User: A phenylalanine sits on one helix of my target, a Rap1a immunity protein domain-containing protein from Pseudomonas. What does a binder need to fit the surface around that ring?

The target is: MKAWVGAVALMGMLGSGAAMAAGWDGNTLLGECQSAIRLLDNVRKPSDSDYDSGMCLGQVAGVRYMMSDSGDYSACFPEGGISNTQAARIVVKYLKDNPAILHNEGRFLILLAFHNAYPCK

The starting minibinder, 90 residues long, is: SPLELWLALKRVVRKAKKAIRKGESVSEQNEGVETVLKLIGNREEADAMKPILQVHIDDVKRDFDLDDPNAKEFLSALKKGLKYVEKALA

This is the structural model for those sequences.
């Protein structure tokens, strides 16, 4: 087998992965989660949308589920879990505190936020 | 993927923390950091490696007395990794 066969397989893997991650970053996530918090606090702005709020809450819930179901214990959530409101506030605070990394993929930043808030010993 | 790099480095850091608590050498874990850096396969992964390394640098600073020579040594290895990635992305 020639070494170049491995290079072709790598190109296929890169193409599929890159397409899924492009465009939805911490800047978008921050705006969506601020909208979600305003919705939950009953102080919506005219520019807020249910779609943006839903994107925040859905993605945050998905990452929380993944981290809770993992045997890796990437985060140690309180017994009984946390509310969607508390989760969104944790994510917003982390993003606001870390502007230099906002260009990273949004789900990855949610993972970092929860690891920071609920470290496992 | 960035998640795979996170998991790989987290495993190295977990073992390093265990070694530091036992007063054991972290030389294997220092090499583990370099091994994880070799797994970077594209610019997206290199970009993700910066916050990954910074998070674990902060974890080590939080969890250990920096007068501990093994903690100091492992922290130095993480910081070298961060500078390597920063230089590669410049």
């Amino acid at each position: 087998m020639k070494a170049w066969v491995g290079a072709v397989a790598l190109m296929g893997m890169l193409g599929s992965g890159a397409a899924m991650a492009a465009g939805w970053d911490g800047n978008t996530l921050l705006g969506e989660c601020q909208s979600a918090i305003r919705l939950l606090d009953n102080v919506r702005k005219p520019s807020d949308s249910d779609y943006d709020s839903g994107m925040c809450l859905g993605q945050v819930a998905g990452v929380r589920y993944m981290m809770s179901d993992s045997g890796d214990y990437s985060a140690c959530f309180p017994e009984g879990g946390i509310s969607n409101t508390q989760a969104a506030r944790i994510v917003v605070k982390y993003l606001k505190d870390n502007p230099a990394i906002l260009h990273n993929e949004g789900r990855f930043l949610i993972l970092l936020a929860f690891h920071n808030a609920y470290p496992c010993k | 993927s960035p998640l795979e790099l996170w998991l790989a480095l987290k495993r190295v850091v977990r073992k390093a923390k265990k070694a530091i608590r036992k007063g054991e050498s972290v030389s294997e874990q220092n090499e583990g950091v370099e091994t994880v850096l070799k797994l970077i396969g594209n610019r997206e992964e290199a970009d993700a490696m910066k916050p990954i390394l910074q998070v674990h640098i902060d974890d080590v600073k939080r969890d250990f007395d920096l007068d501990d020579p093994n903690a100091k040594e492992f922290l130095s290895a993480l910081k070298k990794g961060l500078k390597y990635v920063e230089k590669a992305l410049a």

Advisor: That ring is the target's Phe108, which shares its helix with Arg107, Leu111, Leu112 and His115. We can compare each variant with the reference, meaning the best design up to that point. All structures and outcomes here are computed rather than measured, so real binding may differ.

User: What happens with L7F and D47N?

Advisor: Predicted binding is greatly improved, and this variant becomes the reference. The start has no reliably placed complex, whereas now Phe7, on binder helix 1, rests against the target's Met66, Asp72 and Leu111, and Asn47, on helix 3, meets the target's His103. The larger ring may fill that patch better, but the two replacements cannot be credited separately.

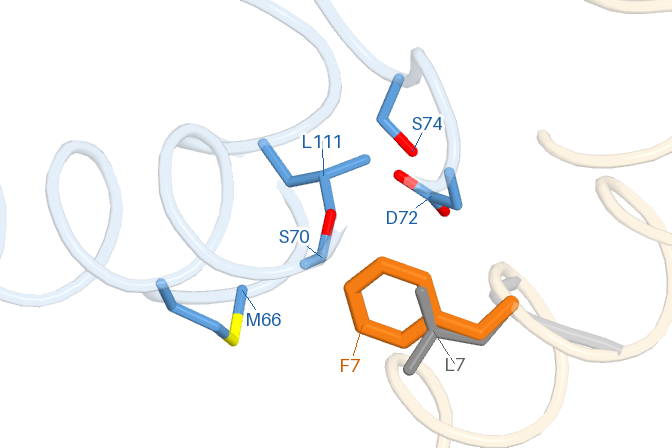
L7F near target Met66, Asp72 and Leu111, with the old binder laid onto the new pose, the old side chain gray, the new one orange and target residues blue. Throughout, dashed lines are the polar contacts of just the one model drawn; the text follows the consensus of the predictions, so the two can differ.

User: How about D58K?

Advisor: It is predicted to boost binding and is carried forward. On binder helix 3, Asp58 has no consistent partner, while Lys58 just reaches the target's Asn116. A longer, positive side chain may suit this polar spot, although so light a contact is only a partial explanation.

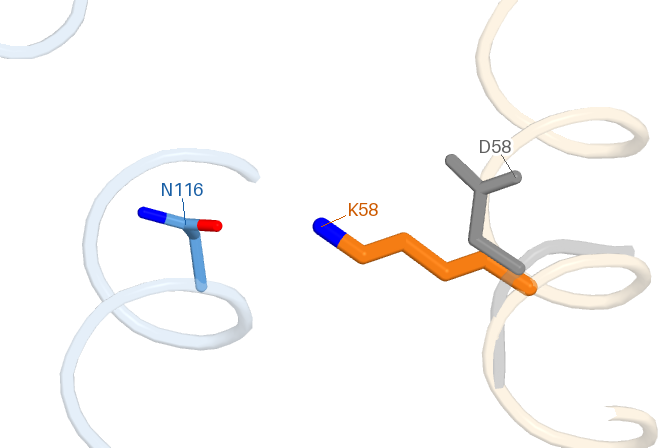
D58K beside target Asn116.

User: What do R14W and R43L do together?

Advisor: Predicted binding is reduced, so the reference stays. The binder's Arg14 lies against target Tyr73, which Trp14 only grazes. On helix 3, Leu43 keeps arginine's contact with target Leu14 and adds Met20, while binder Leu37 picks up target Trp4. These extra hydrophobic contacts bring no net benefit, and which replacement is responsible is unclear.

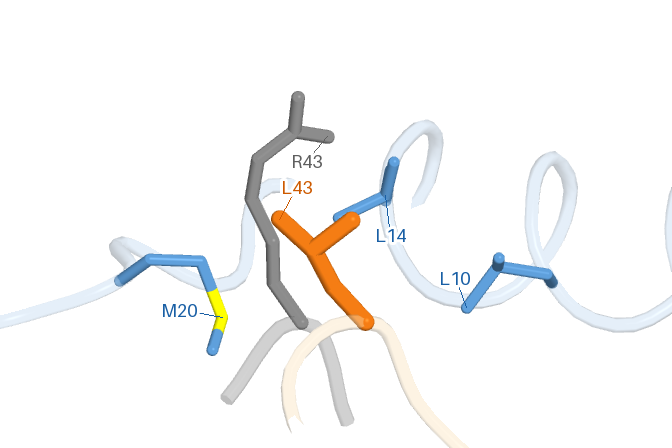
R43L with target Leu10, Leu14 and Met20.

User: And E44R with A88G?

Advisor: This pair is predicted to diminish binding sharply and is dropped. Binder position 44 loses a faint contact with target Glu105, and position 88, on helix 4, loses its contact with target Leu10. Glycine removes a methyl group and may loosen the helix, though the charge reversal could also matter.

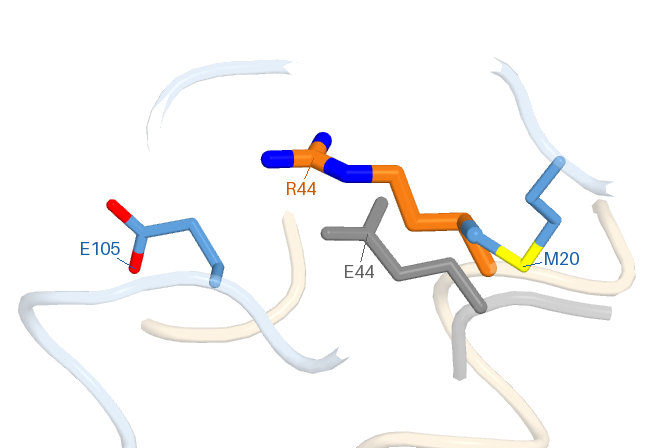
E44R with target Met20 and Glu105.

User: What about L3V, R43K and R62K?

Advisor: Predicted binding is greatly reduced, and none is kept. In the reference, binder Leu3 nestles among the target's Met66, Arg107, Phe108 and Leu111, Arg43 meets target Leu14, and Arg62 brushes target Pro119 and Cys120. The variant cannot be placed with confidence. Valine may be too short for that cluster, but both lysines arrive with it.

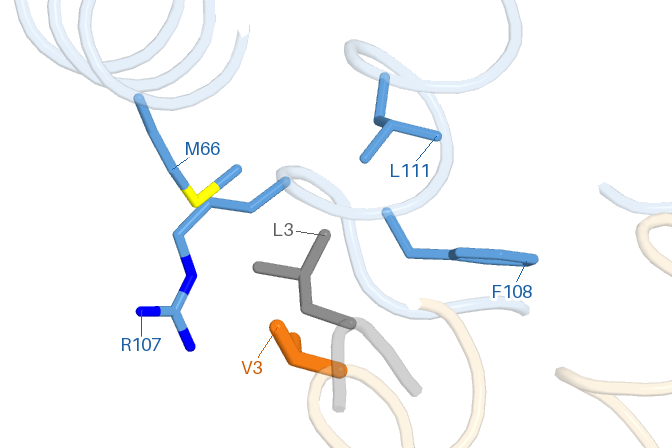
L3V near target Met66, Arg107, Phe108 and Leu111, with the variant laid onto the earlier pose.

User: How do F7M and Y84E fare?

Advisor: They are predicted to diminish binding, leaving the reference in place. The binder's Met7 retains target Met66 but gives up Asp72 and Leu111. On helix 4, Tyr84 lies against target Ala7, whereas Glu84 meets target Trp4. The binder also shifts, making the loss hard to assign.

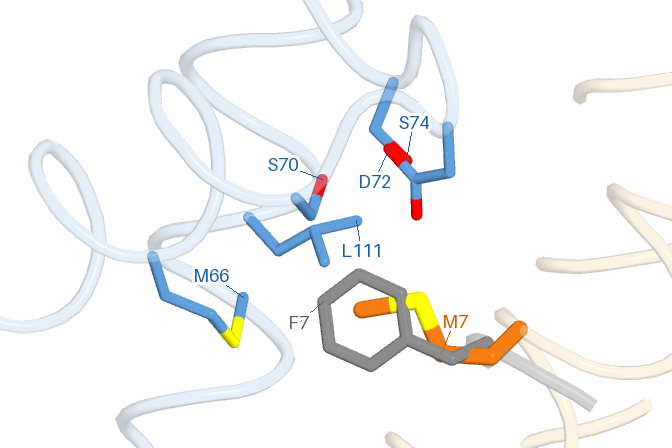
F7M among target Met66, Asp72 and Leu111.

User: What comes of L3I and T35E?

Advisor: Predicted binding is improved, and both join the reference. The binder's Ile3 touches the same target residues as leucine: Met66, Arg107, Phe108 and Leu111. Position 35, on binder helix 2, makes no lasting contact either way. Isoleucine's shape might fit better, but the contacts do not explain the gain.

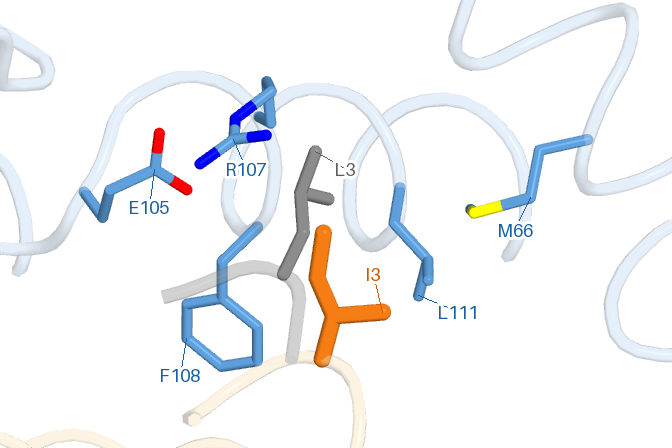
L3I among target Met66, Arg107, Phe108 and Leu111.

User: Suppose the replacements are I3H, R14Y and R43W?

Advisor: Together they are predicted to diminish binding greatly, so they are discarded. The binder's His3 keeps target Arg107 and Phe108 but loses Met66 and Leu111, and Tyr14 loses target Tyr73. Trp43 reaches target Leu14 and Met20, where this reference's arginine has no stable contact. Polar histidine plausibly suits the greasy patch poorly, though its effect is not isolated.

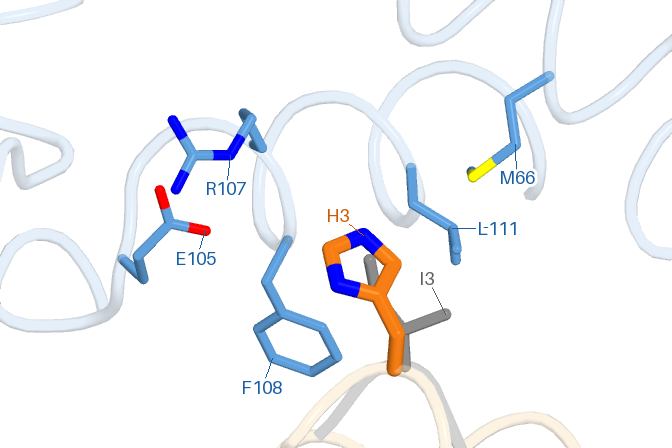
I3H with target Met66, Arg107, Phe108 and Leu111.

User: What is the result of F7I with P51G?

Advisor: Predicted binding is much reduced, and the reference holds. The binder's Phe7 contacts target Met66, Ser70 and Asp72 here, while Ile7 only skims Asp72. On helix 3, Pro51 sits against target Ile101 and Phe108, and glycine loses both. Each replacement removes nonpolar surface, so either could account for the drop.

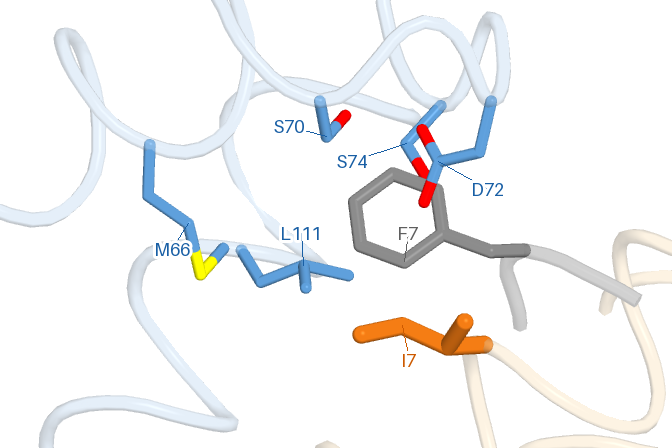
F7I near target Met66, Ser70 and Asp72.

User: And W6F, K10N and N47D?

Advisor: This variant is predicted to boost binding and becomes the reference. The binder's Phe6 keeps tryptophan's contacts with target Leu111, Leu112 and His115, giving up a hydrogen bond to Ser74. Lys10 bonds to the target backbone at Tyr73, and the shorter Asn10 does so at Asp72. Asp47, the starting residue again, hydrogen-bonds to target His103, which asparagine only brushes.

Elsewhere, binder Lys17 bonds to the backbone of target Cys120, Phe7 gains target Ser74, Pro51 gains target Leu112, and Ile3 loses target Met66. The polar groups may be better matched overall, but no single replacement earns the credit.

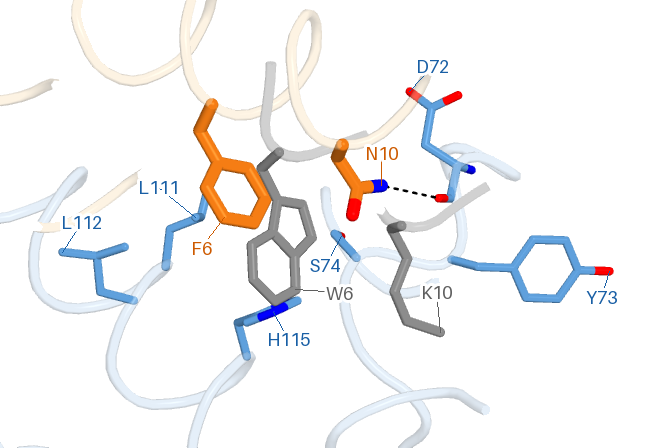
W6F and K10N with target Asp72, Tyr73, Ser74, Leu111, Leu112 and His115.

User: What do E44D and D63P give?

Advisor: Predicted binding is essentially unchanged, and neither is adopted. Unlike Glu44, the binder's Asp44 lightly touches target Ala19 and Met20, while Pro63 loses aspartate's faint contacts with target Cys120 and Lys121. As the pose moves, binder Lys17 gains target Lys121 and binder Asp59 stops resting against target His115. These exchanges may cancel out.

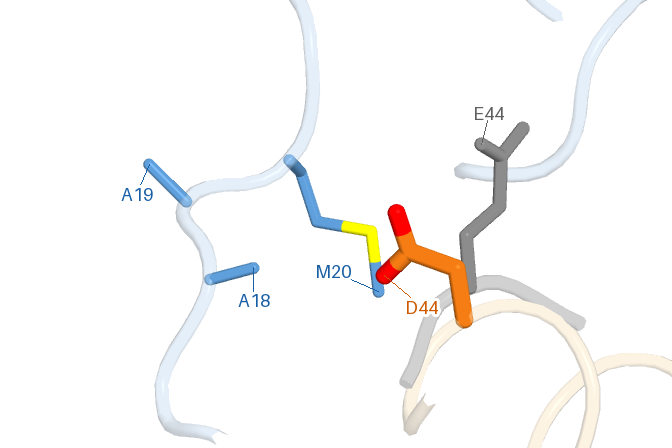
E44D near target Ala18, Ala19 and Met20.

User: What does F7M do by itself?

Advisor: It leaves predicted binding about the same, so Phe7 stays. The binder's Met7 keeps target Asp72 and Ser74 but loses Met66 and Leu111. A flexible hydrophobic chain apparently suffices here. That casts suspicion on Y84E in the earlier pair, although the reference has changed since.

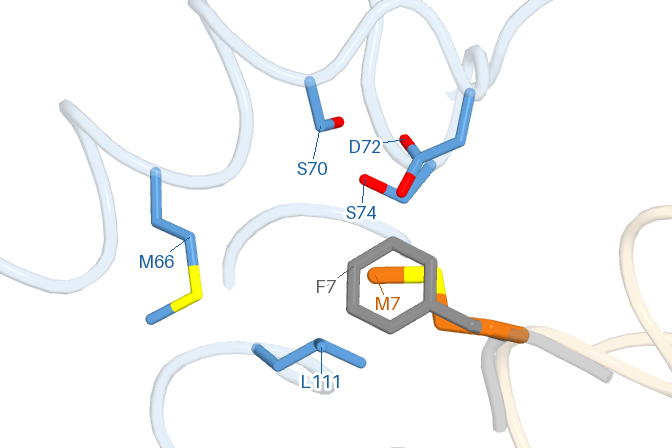
F7M with target Met66, Asp72, Ser74 and Leu111.

User: How about N42Y and A46F?

Advisor: Predicted binding holds roughly steady, and the reference is retained. The binder's Asn42, in a loop, grazes target Met13 and Leu14, and Ala46, on helix 3, leans on that same leucine. Neither aromatic replacement finds a regular partner, the binder moves, and its Asp59 loses packing against target His115. Those contacts seem dispensable.

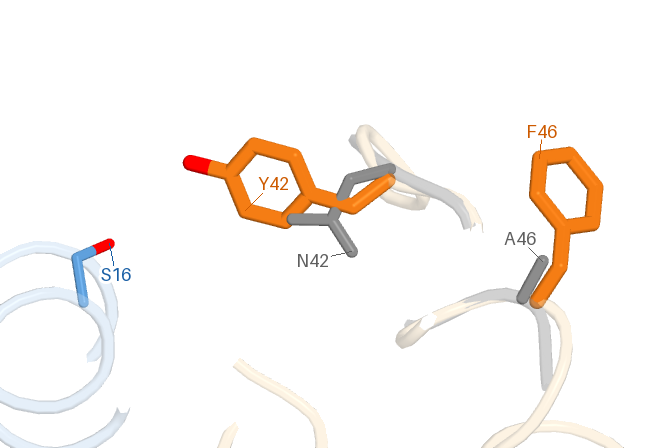
N42Y and A46F near target Ser16, with the old binder laid onto the new pose.

User: And R43P?

Advisor: Predicted binding is effectively unchanged, and Arg43 remains. Proline loses the contact with target Leu14, and the pose shifts. Position 43 lies at the start of binder helix 3, where proline is generally easier to accommodate, which may explain the tolerance.

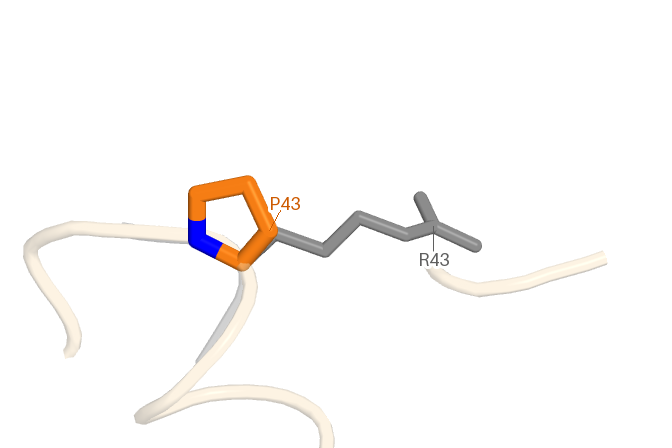
R43P, with the old binder laid onto the new pose.

User: What happens with I3K?

Advisor: This single replacement is predicted to diminish binding severely and is rejected. The binder's Ile3 presses against target Arg107 and Phe108, while Lys3 makes only glancing contact with target Phe108 and Leu111. The likely cost is placing a positive charge in a largely hydrophobic patch beside an arginine.

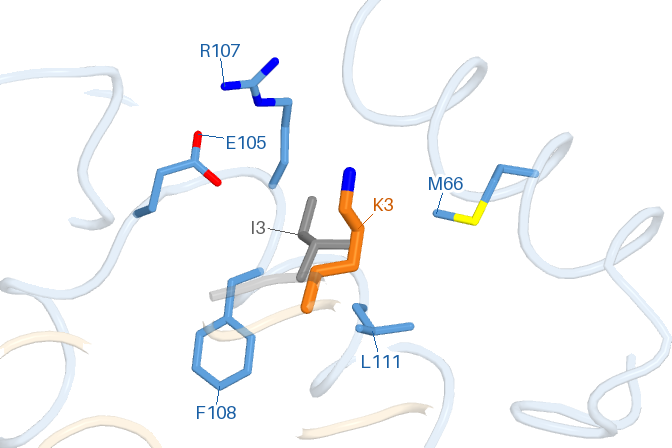
I3K beside target Arg107, Phe108 and Leu111.

User: What about I40V with Y84L?

Advisor: There is little change in predicted binding, and neither is carried forward. Shortening the binder's loop residue Ile40 removes its contact with target Leu10, and Leu84 loses tyrosine's contact with target Ala7. Both appear to contribute little.

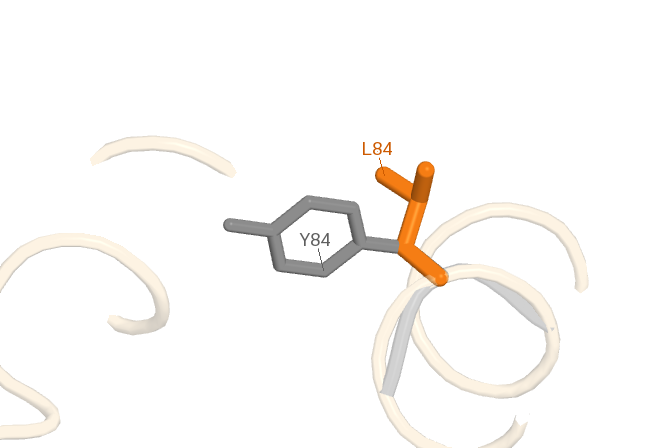
Y84L, with the old binder laid onto the new pose.

User: How does R14W fare alone?

Advisor: Predicted binding is about unchanged, so Arg14 is kept. The binder's Trp14 preserves the contact with target Tyr73 and adds Cys120 and Lys121, without evident benefit. This hints that R43L or the combination causes the earlier pair's loss, though that comparison uses a different reference.

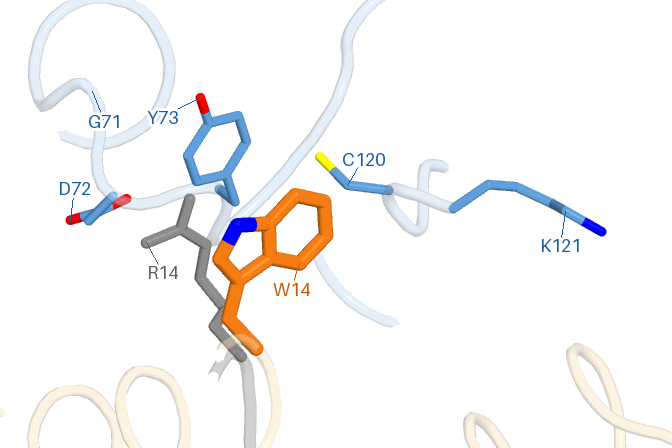
R14W with target Tyr73, Cys120 and Lys121.

User: And F6Y with A88L?

Advisor: The pair leaves predicted binding much as it is and is not adopted. The binder's Tyr6 adds hydrogen bonds to target His115 and the Ser74 backbone but loses Leu112. Leu88 loses alanine's light contacts with target Leu10, Met11 and Leu14. Binder Phe7 and Asp59 also lose packing against target Ser74 and His115, respectively. The new bonds may merely offset these losses.

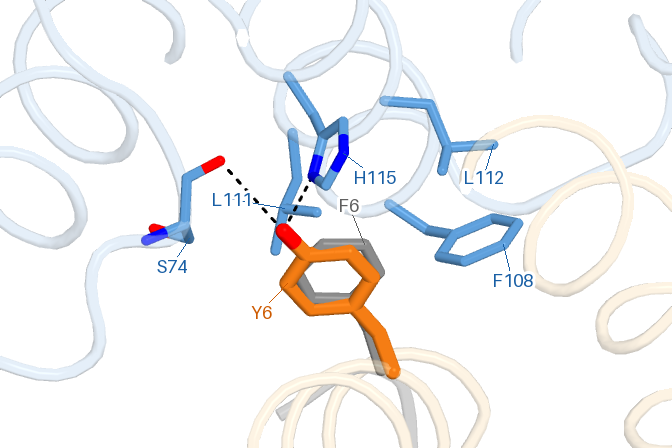
F6Y among target Ser74, Leu111, Leu112 and His115.

User: What do I3M and R14H do?

Advisor: Predicted binding stays about level, and the reference stands. The binder's Met3 keeps target Arg107 and Phe108 and adds Met66 and Leu111. His14 still lies against target Tyr73, whose backbone gains a hydrogen bond from binder Asn10. Methionine seems an adequate hydrophobic substitute at position 3.

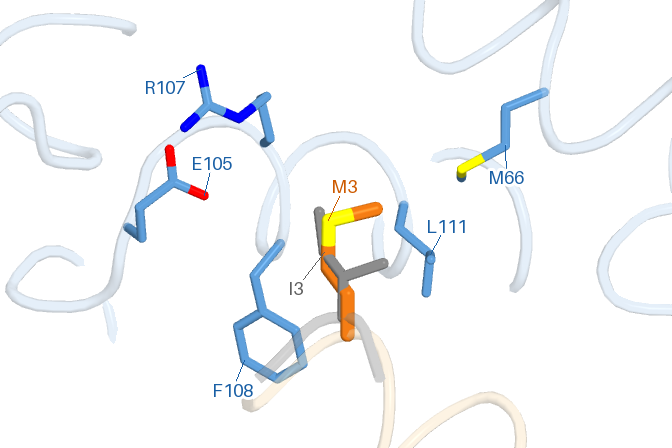
I3M among target Met66, Arg107, Phe108 and Leu111.

User: Which design is best overall, and what does this target want?

Advisor: The best carries L3I, W6F, L7F, K10N, T35E and D58K. Its predicted binding is greatly improved over the start, and its interface is modelled with confidence.

Its sequence is: SPIELFFALNRVVRKAKKAIRKGESVSEQNEGVEEVLKLIGNREEADAMKPILQVHIKDVKRDFDLDDPNAKEFLSALKKGLKYVEKALA

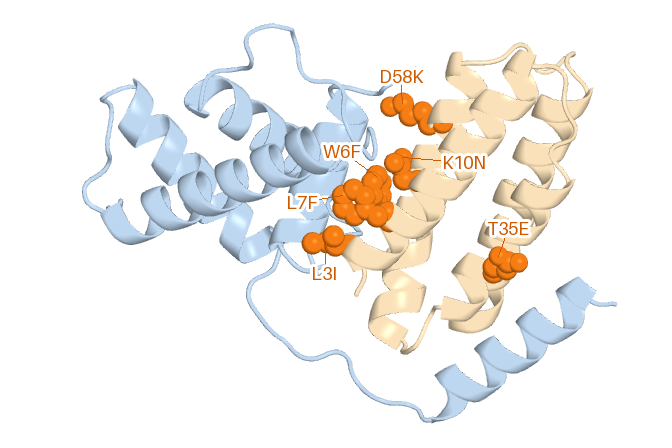
The whole final complex, with the target pale blue, the binder pale orange and side chains that differ from the start as orange spheres.

The predictions favor a hydrophobic face built from binder helices 1 and 3. The clearest requirement is at position 3, against target Arg107 and Phe108, where isoleucine, leucine or methionine serves. Position 6 suits an aromatic ring beside target Leu111 and His115. Position 7 suits phenylalanine near target Met66 and Asp72, with methionine tolerated. Binder Pro2, Ala48, Pro51 and Ile52 also surround target Phe108, and binder Val55 meets target Leu112 and His115, though their individual contributions are untested.

Around this core, the favored design places hydrogen-bonding side chains: binder Asn10 and Lys17 reach the target backbone at Asp72 and Cys120, while binder Asp47, Lys58 and Asp59 pair with target His103, Asn116 and His115, respectively. Of these, only Lys58 shows a predicted benefit in isolation.

The predictions argue most directly against lysine at binder position 3. Valine or histidine there, isoleucine at 7, arginine at 44, glycine at 51 or 88 and glutamate at 84 also merit caution, although each appears only alongside other replacements. Bulkier residues at 14, 43 and 46 bring no predicted gain in these variants, so the favored approach is to preserve the nonpolar fit around target Phe108 and match the polar groups at its rim.